# Nanobody mutations at the CutA interface

The target is the divalent-cation tolerance protein CutA.

Target sequence: MKNIIIFITTGSKKEAEVIARDLVGKRLAACVSILPSVESVYTWKGRIQASKECLLIAKTEDRLFLKVEKAVKRLHSYECPEIVAFQLSKGSADYMRWIKESTGD

Starting nanobody, numbered sequentially along the chain: QVQLVESGGGLVQAGGSLRLSCAASGFISSRAARYWYRQAPGKEREWVAAIFGVDSTTEYADSVKGRFTISRDNAKNTVYLQMNSLKPEDTAVYYCYVHLRGEYWGQGTQVTVSA

A model of the two together, with the target as the first chain:
Amino acid sequence: MKNIIIFITTGSKKEAEVIARDLVGKRLAACVSILPSVESVYTWKGRIQASKECLLIAKTEDRLFLKVEKAVKRLHSYECPEIVAFQLSKGSADYMRWIKESTGD
Amino acid sequence: QVQLVESGGGLVQAGGSLRLSCAASGFISSRAARYWYRQAPGKEREWVAAIFGVDSTTEYADSVKGRFTISRDNAKNTVYLQMNSLKPEDTAVYYCYVHLRGEYWGQGTQVTVSA
């Protein structure tokens, strides 16, 4: 059983807060940290663009990724939102156990 | 190119009601979050209400909870703010807003609540 973190980017902090509460309330994430101000740099229509966004870091179990994605997409403003996962190769044992106890049913 | 136009502002006595509309031109996804902000004279612009996602989840500032209702009609690309039990403190220019990898603001509509 592996734990993951999931990066989710939103355009506004209010959207990030709504998504974070939804994921925790549904036990789809043990915790969601919100970085309220990131600058995203990308190419759009052949030009380099920058925009202010918020980054959510959700801590959850690998098996829950698709449920997290579905829940996020129901609330998210973007048609193709950033929802990407990283496996936690190591973590403190009590914290890793807490994640599993706080997710799922 | 997205343009937002607010309407429905005006002068109303305390305890009265107004309904604001925000029509959008240009493409906005039906899932895009829609927001209302307001700015009173001499104050910073503050968030009032938002409607999110395909389920139309709503959120409100504490100062307007129970009095204001945000809704939308995706077929008309329009968002509404029903404002009931208006107070003089609600006097402000009201702006609609959307964020789609860039900020888009309307020009605003004046709401004035007299004592």

All structures here are generated by a model, and every effect on binding is predicted from them rather than measured.

## CDR2 and CDR1 along target residues 73 to 79

Candidate 1 makes T57I in the binder's CDR2, where the threonine rests against target L75. By the model, it is more likely to bind than the starting design, and it becomes the incumbent. I57 still meets L75, and a fully nonpolar side chain probably suits that leucine better. Contacts also shift elsewhere, with binder A32 settling against target S77.

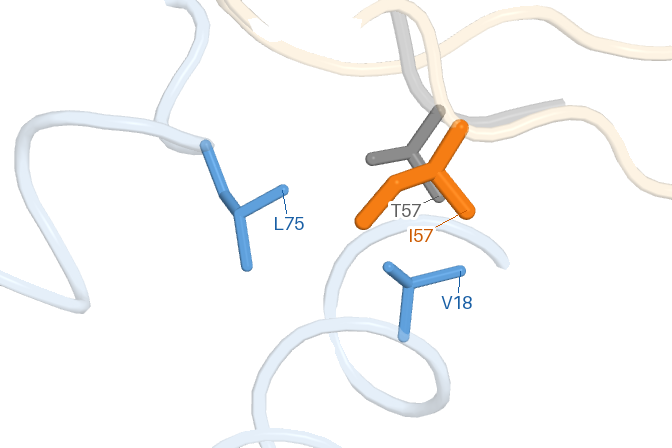
T57I beside target V18 and L75, with the old side chain in gray, the new one in orange and target residues in blue. Here and below, any dashes link polar atoms that lie close in one sampled model; the text goes by what most predictions agree on, which may be fewer bonds.

Candidate 2 pairs S29P with R31Q in CDR1. In the incumbent, S29 only grazes target S77, while R31 hydrogen-bonds to the backbone of target K73, H76 and Y78. The predicted likelihood of binding rises, and both mutations are carried forward. P29 brushes S77 and E79, and Q31 keeps the H76 bond and leans on target R74. Proline may steady the loop, but this pair alone cannot show which mutation helps.

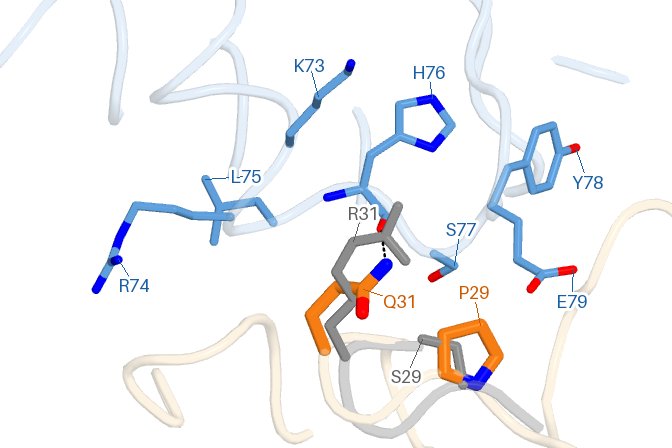
S29P and R31Q alongside target residues K73 to E79.

Candidate 3 restores the arginine with Q31R, replacing the glutamine that contacts target R74 and H76. The model finds it about as likely to bind, so the incumbent stays. R31 regains all three backbone hydrogen bonds without apparent benefit. Since P29 is still present, the comparison points to the proline as the source of the previous gain.

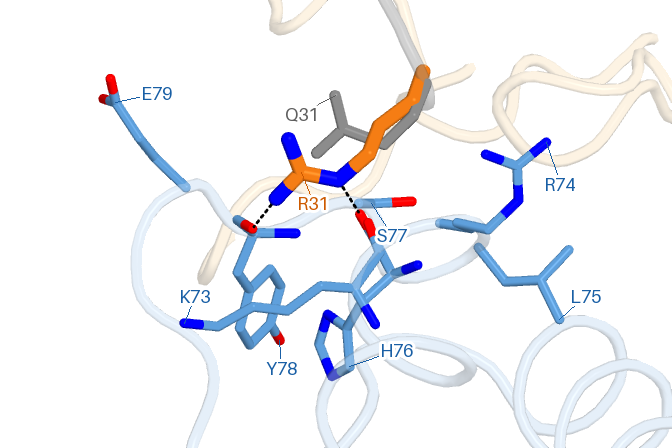
Q31R near the backbone of target K73, H76 and Y78.

## CDR3 and binder positions 32 and 57

Candidate 4 combines H99F and L100I in CDR3. H99 lies against target G11 and hydrogen-bonds to its backbone, and L100 sits on target S77. This version is less likely to bind, according to the model. F99 still touches G11 but has no polar group for the hydrogen bond, while I100 makes no lasting contact with the target. Either loss could be responsible.

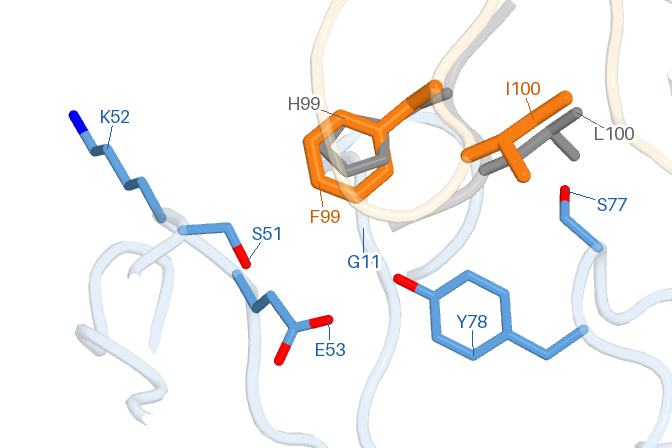
H99F and L100I with target G11, S77 and Y78.

Candidate 5 is A32G, which removes the CDR1 methyl group that rests on target S77. Its modelled chance of binding falls. G32 hardly reaches S77, and the neighboring Q31 loses its bond to target H76. The methyl probably fills a small space, and glycine may also loosen the loop.

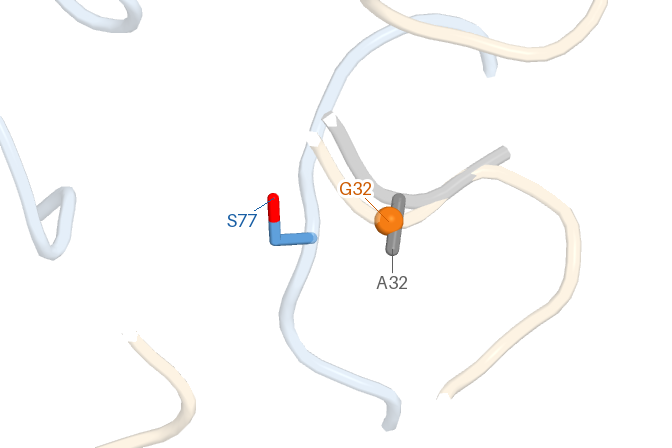
A32G next to target S77.

In candidate 6, I57E replaces a CDR2 isoleucine that now lies only lightly against target V18 and L75. The model rates it far less likely to bind. E57 brings a negative charge close to target D22. Repulsion, together with the cost of placing a carboxylate beside nonpolar side chains, is the likely cause, and fits the earlier preference for isoleucine over threonine.

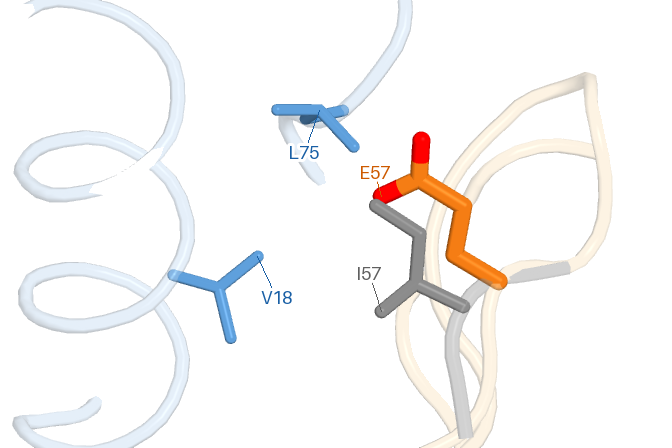
I57E beside target V18 and L75.

Candidate 7 makes H99N, exchanging the CDR3 histidine that touches target G11 and bonds to its backbone. Binding becomes more likely in the model, and this is the new incumbent. N99 makes the same contacts, so they do not explain the gain. A smaller polar group may simply fit more easily against the backbone.

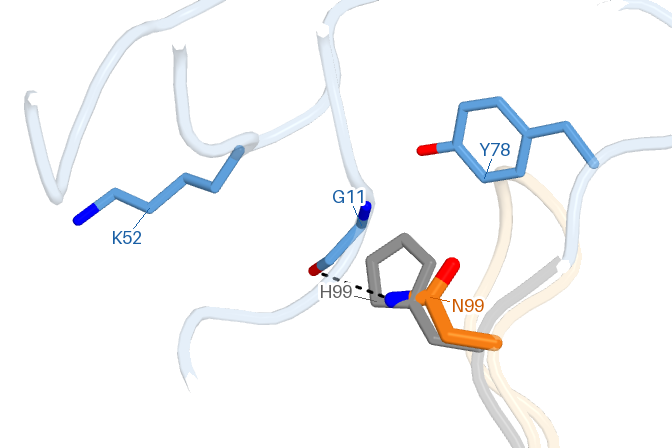
H99N with target G11, K52 and Y78.

Candidate 8 changes two CDR3 residues, with L100Y and R101D. L100 rests on target S77, while R101 forms a salt bridge with target E53 and lies against Y78. The pair is predicted to be much less likely to bind. Y100 only skims Y78, D101 touches target W44 with no salt bridge to E53, and binder Q31 loses its hold on R74 and H76. Reversing the charge near a glutamate is plausibly costly, but its effect cannot be separated from the tyrosine's.

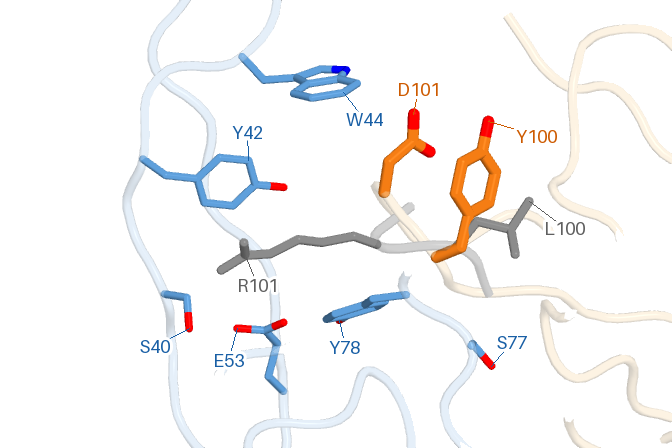
L100Y and R101D among target W44, E53, S77 and Y78.

Candidate 9, A32S, adds a hydroxyl to the CDR1 alanine that contacts target S77. The modelled likelihood of binding is essentially unchanged, and the incumbent keeps A32. S32 preserves the contact and adds a hydrogen bond to the S77 backbone. Serine seems small enough to fit, though its new bond may only repay the cost of taking the hydroxyl out of water.

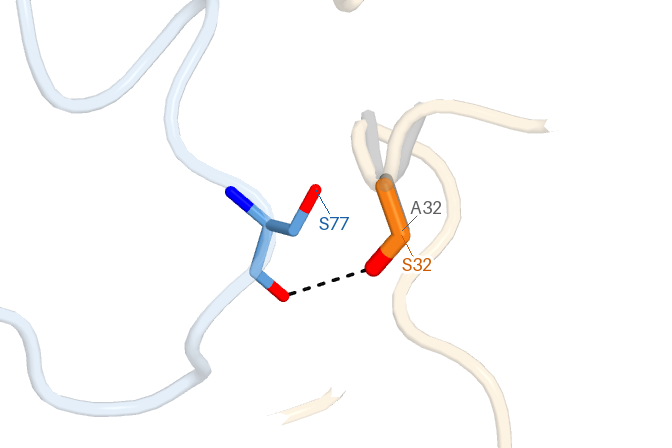
A32S next to target S77.

Candidate 10 carries L100F alone, replacing the CDR3 leucine on target S77. By the model, it is far less likely to bind. No reliable binding pose emerges, so there are no new contacts to read. A rigid ring may not fit where leucine does, which would also implicate the tyrosine in candidate 8.

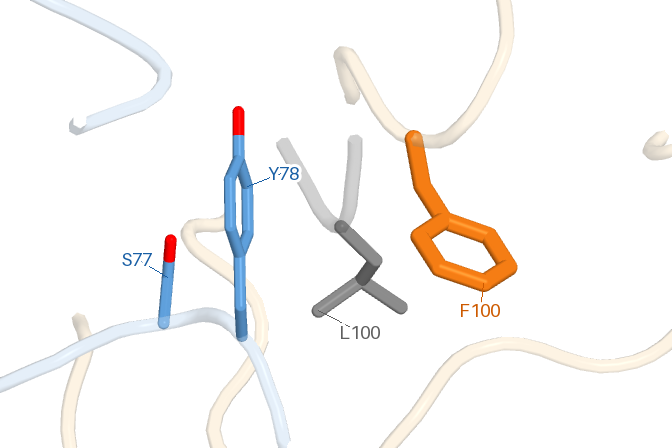
L100F near target S77 and Y78.

## Around target K14, V18 and S77

Candidate 11 makes F52Y in CDR2, where the phenylalanine lies across K14, E15 and V18 of a target helix. It comes out about as likely to bind in the model, and F52 stays. Y52 keeps the contacts with K14 and V18 but not E15. The ring appears to do the useful work, with the hydroxyl merely tolerated.

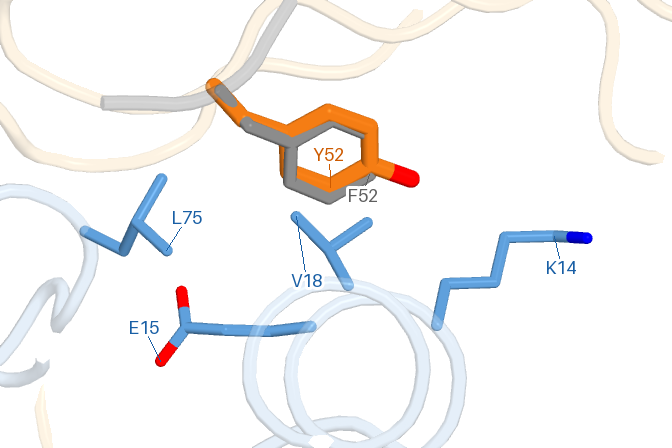
F52Y against target K14, E15 and V18.

Candidate 12 is A33H, at a CDR1 alanine whose backbone hydrogen-bonds to target S77. The predicted chance of binding drops steeply, and the model cannot place the nanobody with confidence. Histidine could in principle make the same backbone bond, so the likelier problem is a ring too bulky for such a close approach.

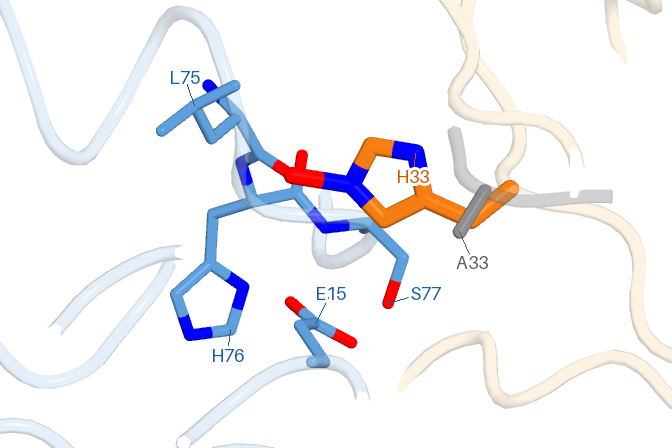
A33H with target E15, L75, H76 and S77.

Candidate 13 joins Y35H in CDR1 with F52T in CDR2. Y35 hydrogen-bonds to target S12 and rests on K14, while F52 covers K14, E15 and V18. Together the mutations leave the nanobody far less likely to bind, by the model, and no dependable pose is found. Shrinking both residues probably strips much of the cover from K14, though neither mutation can be blamed individually.

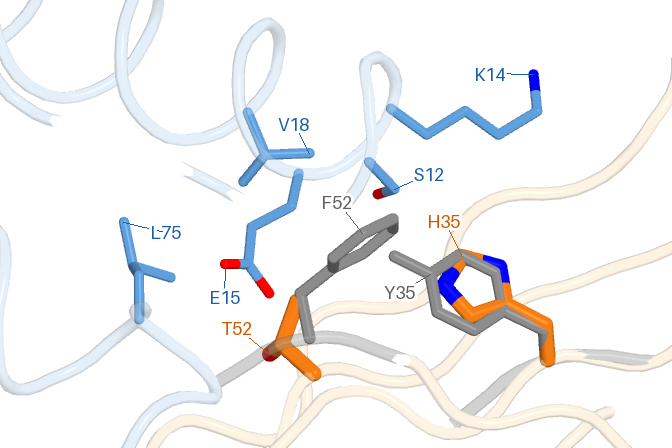
Y35H and F52T laid onto the incumbent's pose, near target S12, K14, E15 and V18.

Candidate 14 tries A32V at the CDR1 alanine against target S77. The model judges it less likely to bind. Although larger, V32 makes only faint contact with S77, and binder Q31 comes away from target R74. The branched side chain seems to displace the loop instead of filling more space.

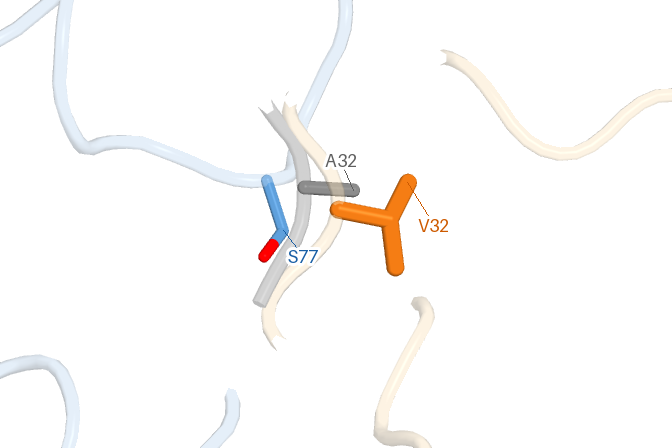
A32V next to target S77.

With F52I, candidate 15 swaps the CDR2 ring that spans target K14, E15 and V18 for a branched aliphatic group. Binding is predicted to be less likely. I52 reaches only V18. Given that tyrosine is tolerated, the position probably needs a broad, flat surface to cover the hydrocarbon stem of K14, and being nonpolar is not enough.

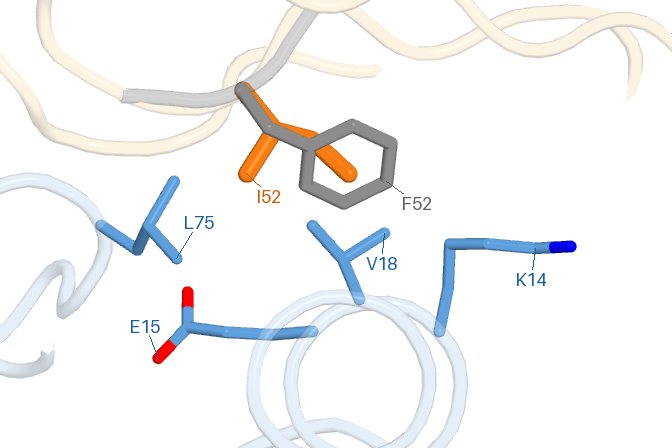
F52I against target K14, E15 and V18.

Candidate 16 is A32L, again replacing the methyl on target S77. It is much less likely to bind in the model's estimate. L32 scarcely touches S77, and binder Q31 shifts onto S77, giving up both R74 and the H76 bond. The series suggests a tight space that accepts alanine or serine, is underfilled by glycine, and is increasingly crowded by valine and leucine.

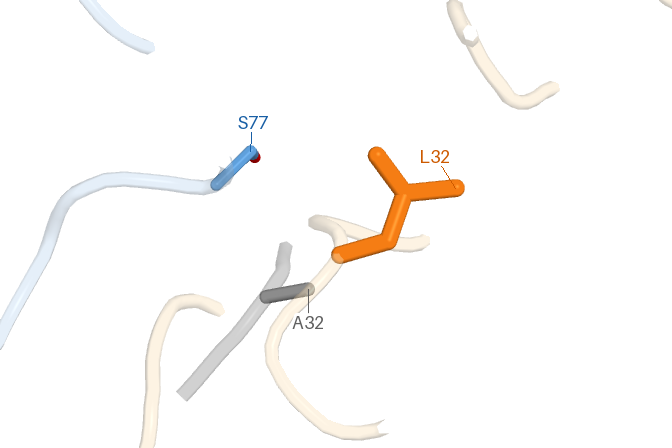
A32L next to target S77.

## CDR1 and CDR3 near target Y78 and E79

Candidate 17 revisits Q31R, now with N99 in place. The glutamine leans on target R74 and bonds to the H76 backbone. The modelled odds of binding stay about level, and Q31 is retained. Arginine again bonds to the backbone of K73, H76 and Y78. Its extra bonds may be offset by the cost of immobilizing a long, charged side chain.

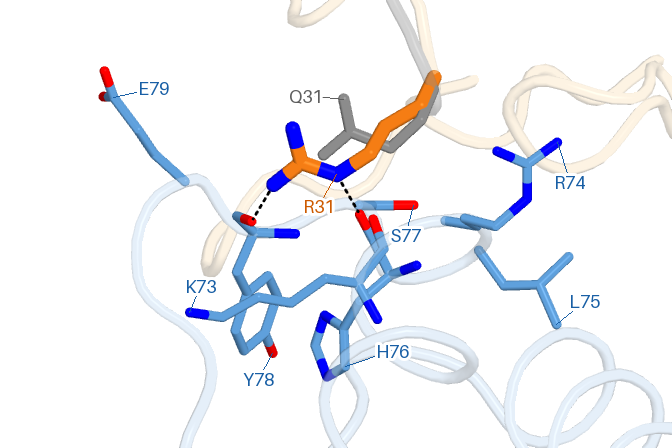
Q31R alongside target K73, R74, H76 and Y78.

Candidate 18 makes F27L, at a CDR1 phenylalanine that just brushes target E79. The model finds this nanobody far less likely to bind. L27 has no persistent target contact, and the loop's contacts rearrange: binder I28 meets E79, Q31 moves from R74 toward S77 and Y78, and A32 leaves S77. The faint E79 contact hardly explains so large a drop, so F27 may mainly support the shape of CDR1.

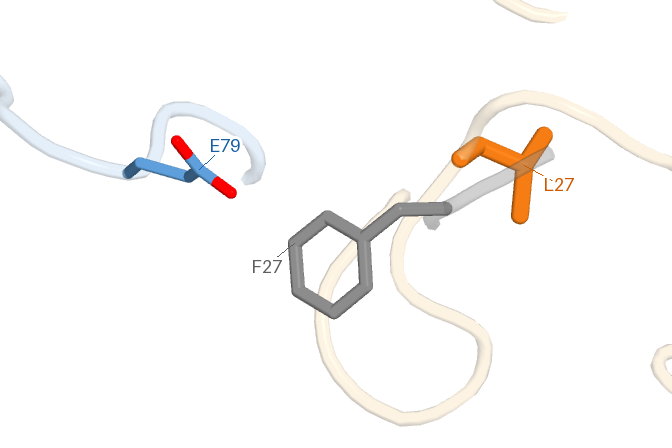
F27L near target E79.

Candidate 19, R101I, replaces the CDR3 arginine that pairs with target E53 and rests on Y78. Its predicted likelihood of binding is lower than the incumbent's. I101 lies against target Y42 and Y78 but cannot form the salt bridge. The added nonpolar contact apparently does not make up for the lost charge pair, consistent with the result for the aspartate-bearing candidate 8.

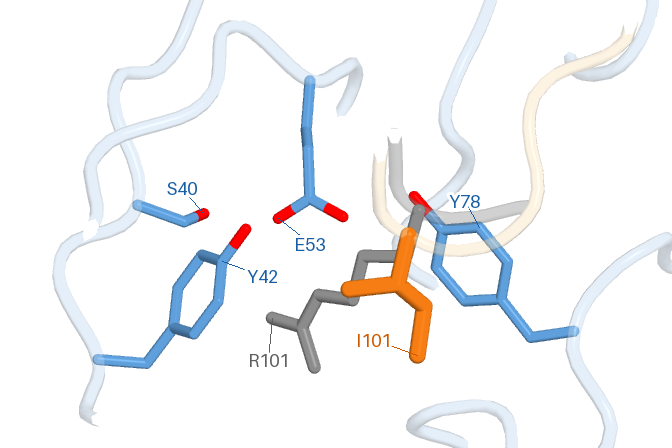
R101I among target S40, Y42, E53 and Y78.

## The assembled interface

The best design overall is candidate 7, which carries S29P, R31Q, T57I and H99N. By the model, it is far more likely to bind than the starting nanobody, although confidence in its predicted interface is only moderate.

Final sequence: QVQLVESGGGLVQAGGSLRLSCAASGFIPSQAARYWYRQAPGKEREWVAAIFGVDSITEYADSVKGRFTISRDNAKNTVYLQMNSLKPEDTAVYYCYVNLRGEYWGQGTQVTVSA

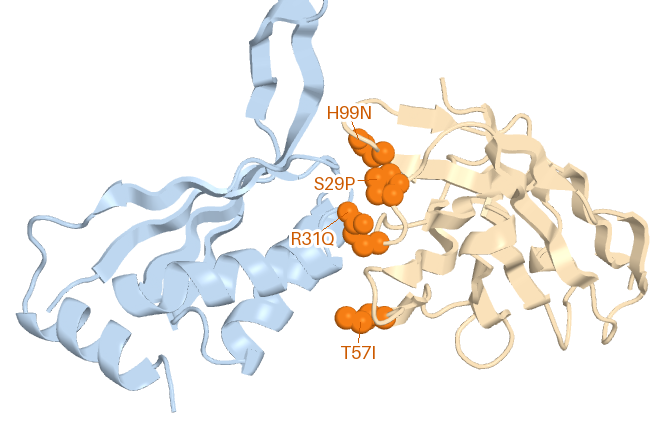
The whole final complex, with the target in pale blue, the binder in pale orange and the side chains that differ from the start as orange spheres.

## What CutA wants from a binder

On the target helix bearing K14, E15 and V18, the predictions favor an aromatic ring at binder position 52, either phenylalanine or tyrosine. Binder Y35 and framework W47 also cover K14, and Y35 bonds to target S12. Nearby, position 57 does best with nonpolar isoleucine, facing target V18 and L75.

Along target R74 to S77, close fit appears to matter more than added hydrogen bonds. The predictions favor alanine or serine at binder position 32, alanine at 33 and leucine at 100, while 31 accepts glutamine or arginine. F27 and P29 are favored as well, perhaps because they shape CDR1.

In CDR3, the model prefers a compact, polar asparagine at 99 against the backbone of target G11, and arginine at 101 to pair with target E53. Binder D55 and E59 form further salt bridges with target R74 and R21, and V54 bonds backbone to backbone with R74, though these three binder positions are untested.

The predictions argue against glycine or larger nonpolar residues at 32, a bulky side chain at 33, an aromatic ring at 100, and a negative charge at 57 near target D22. They also disfavor giving up the rings at 27 and 52 or the positive charge at 101.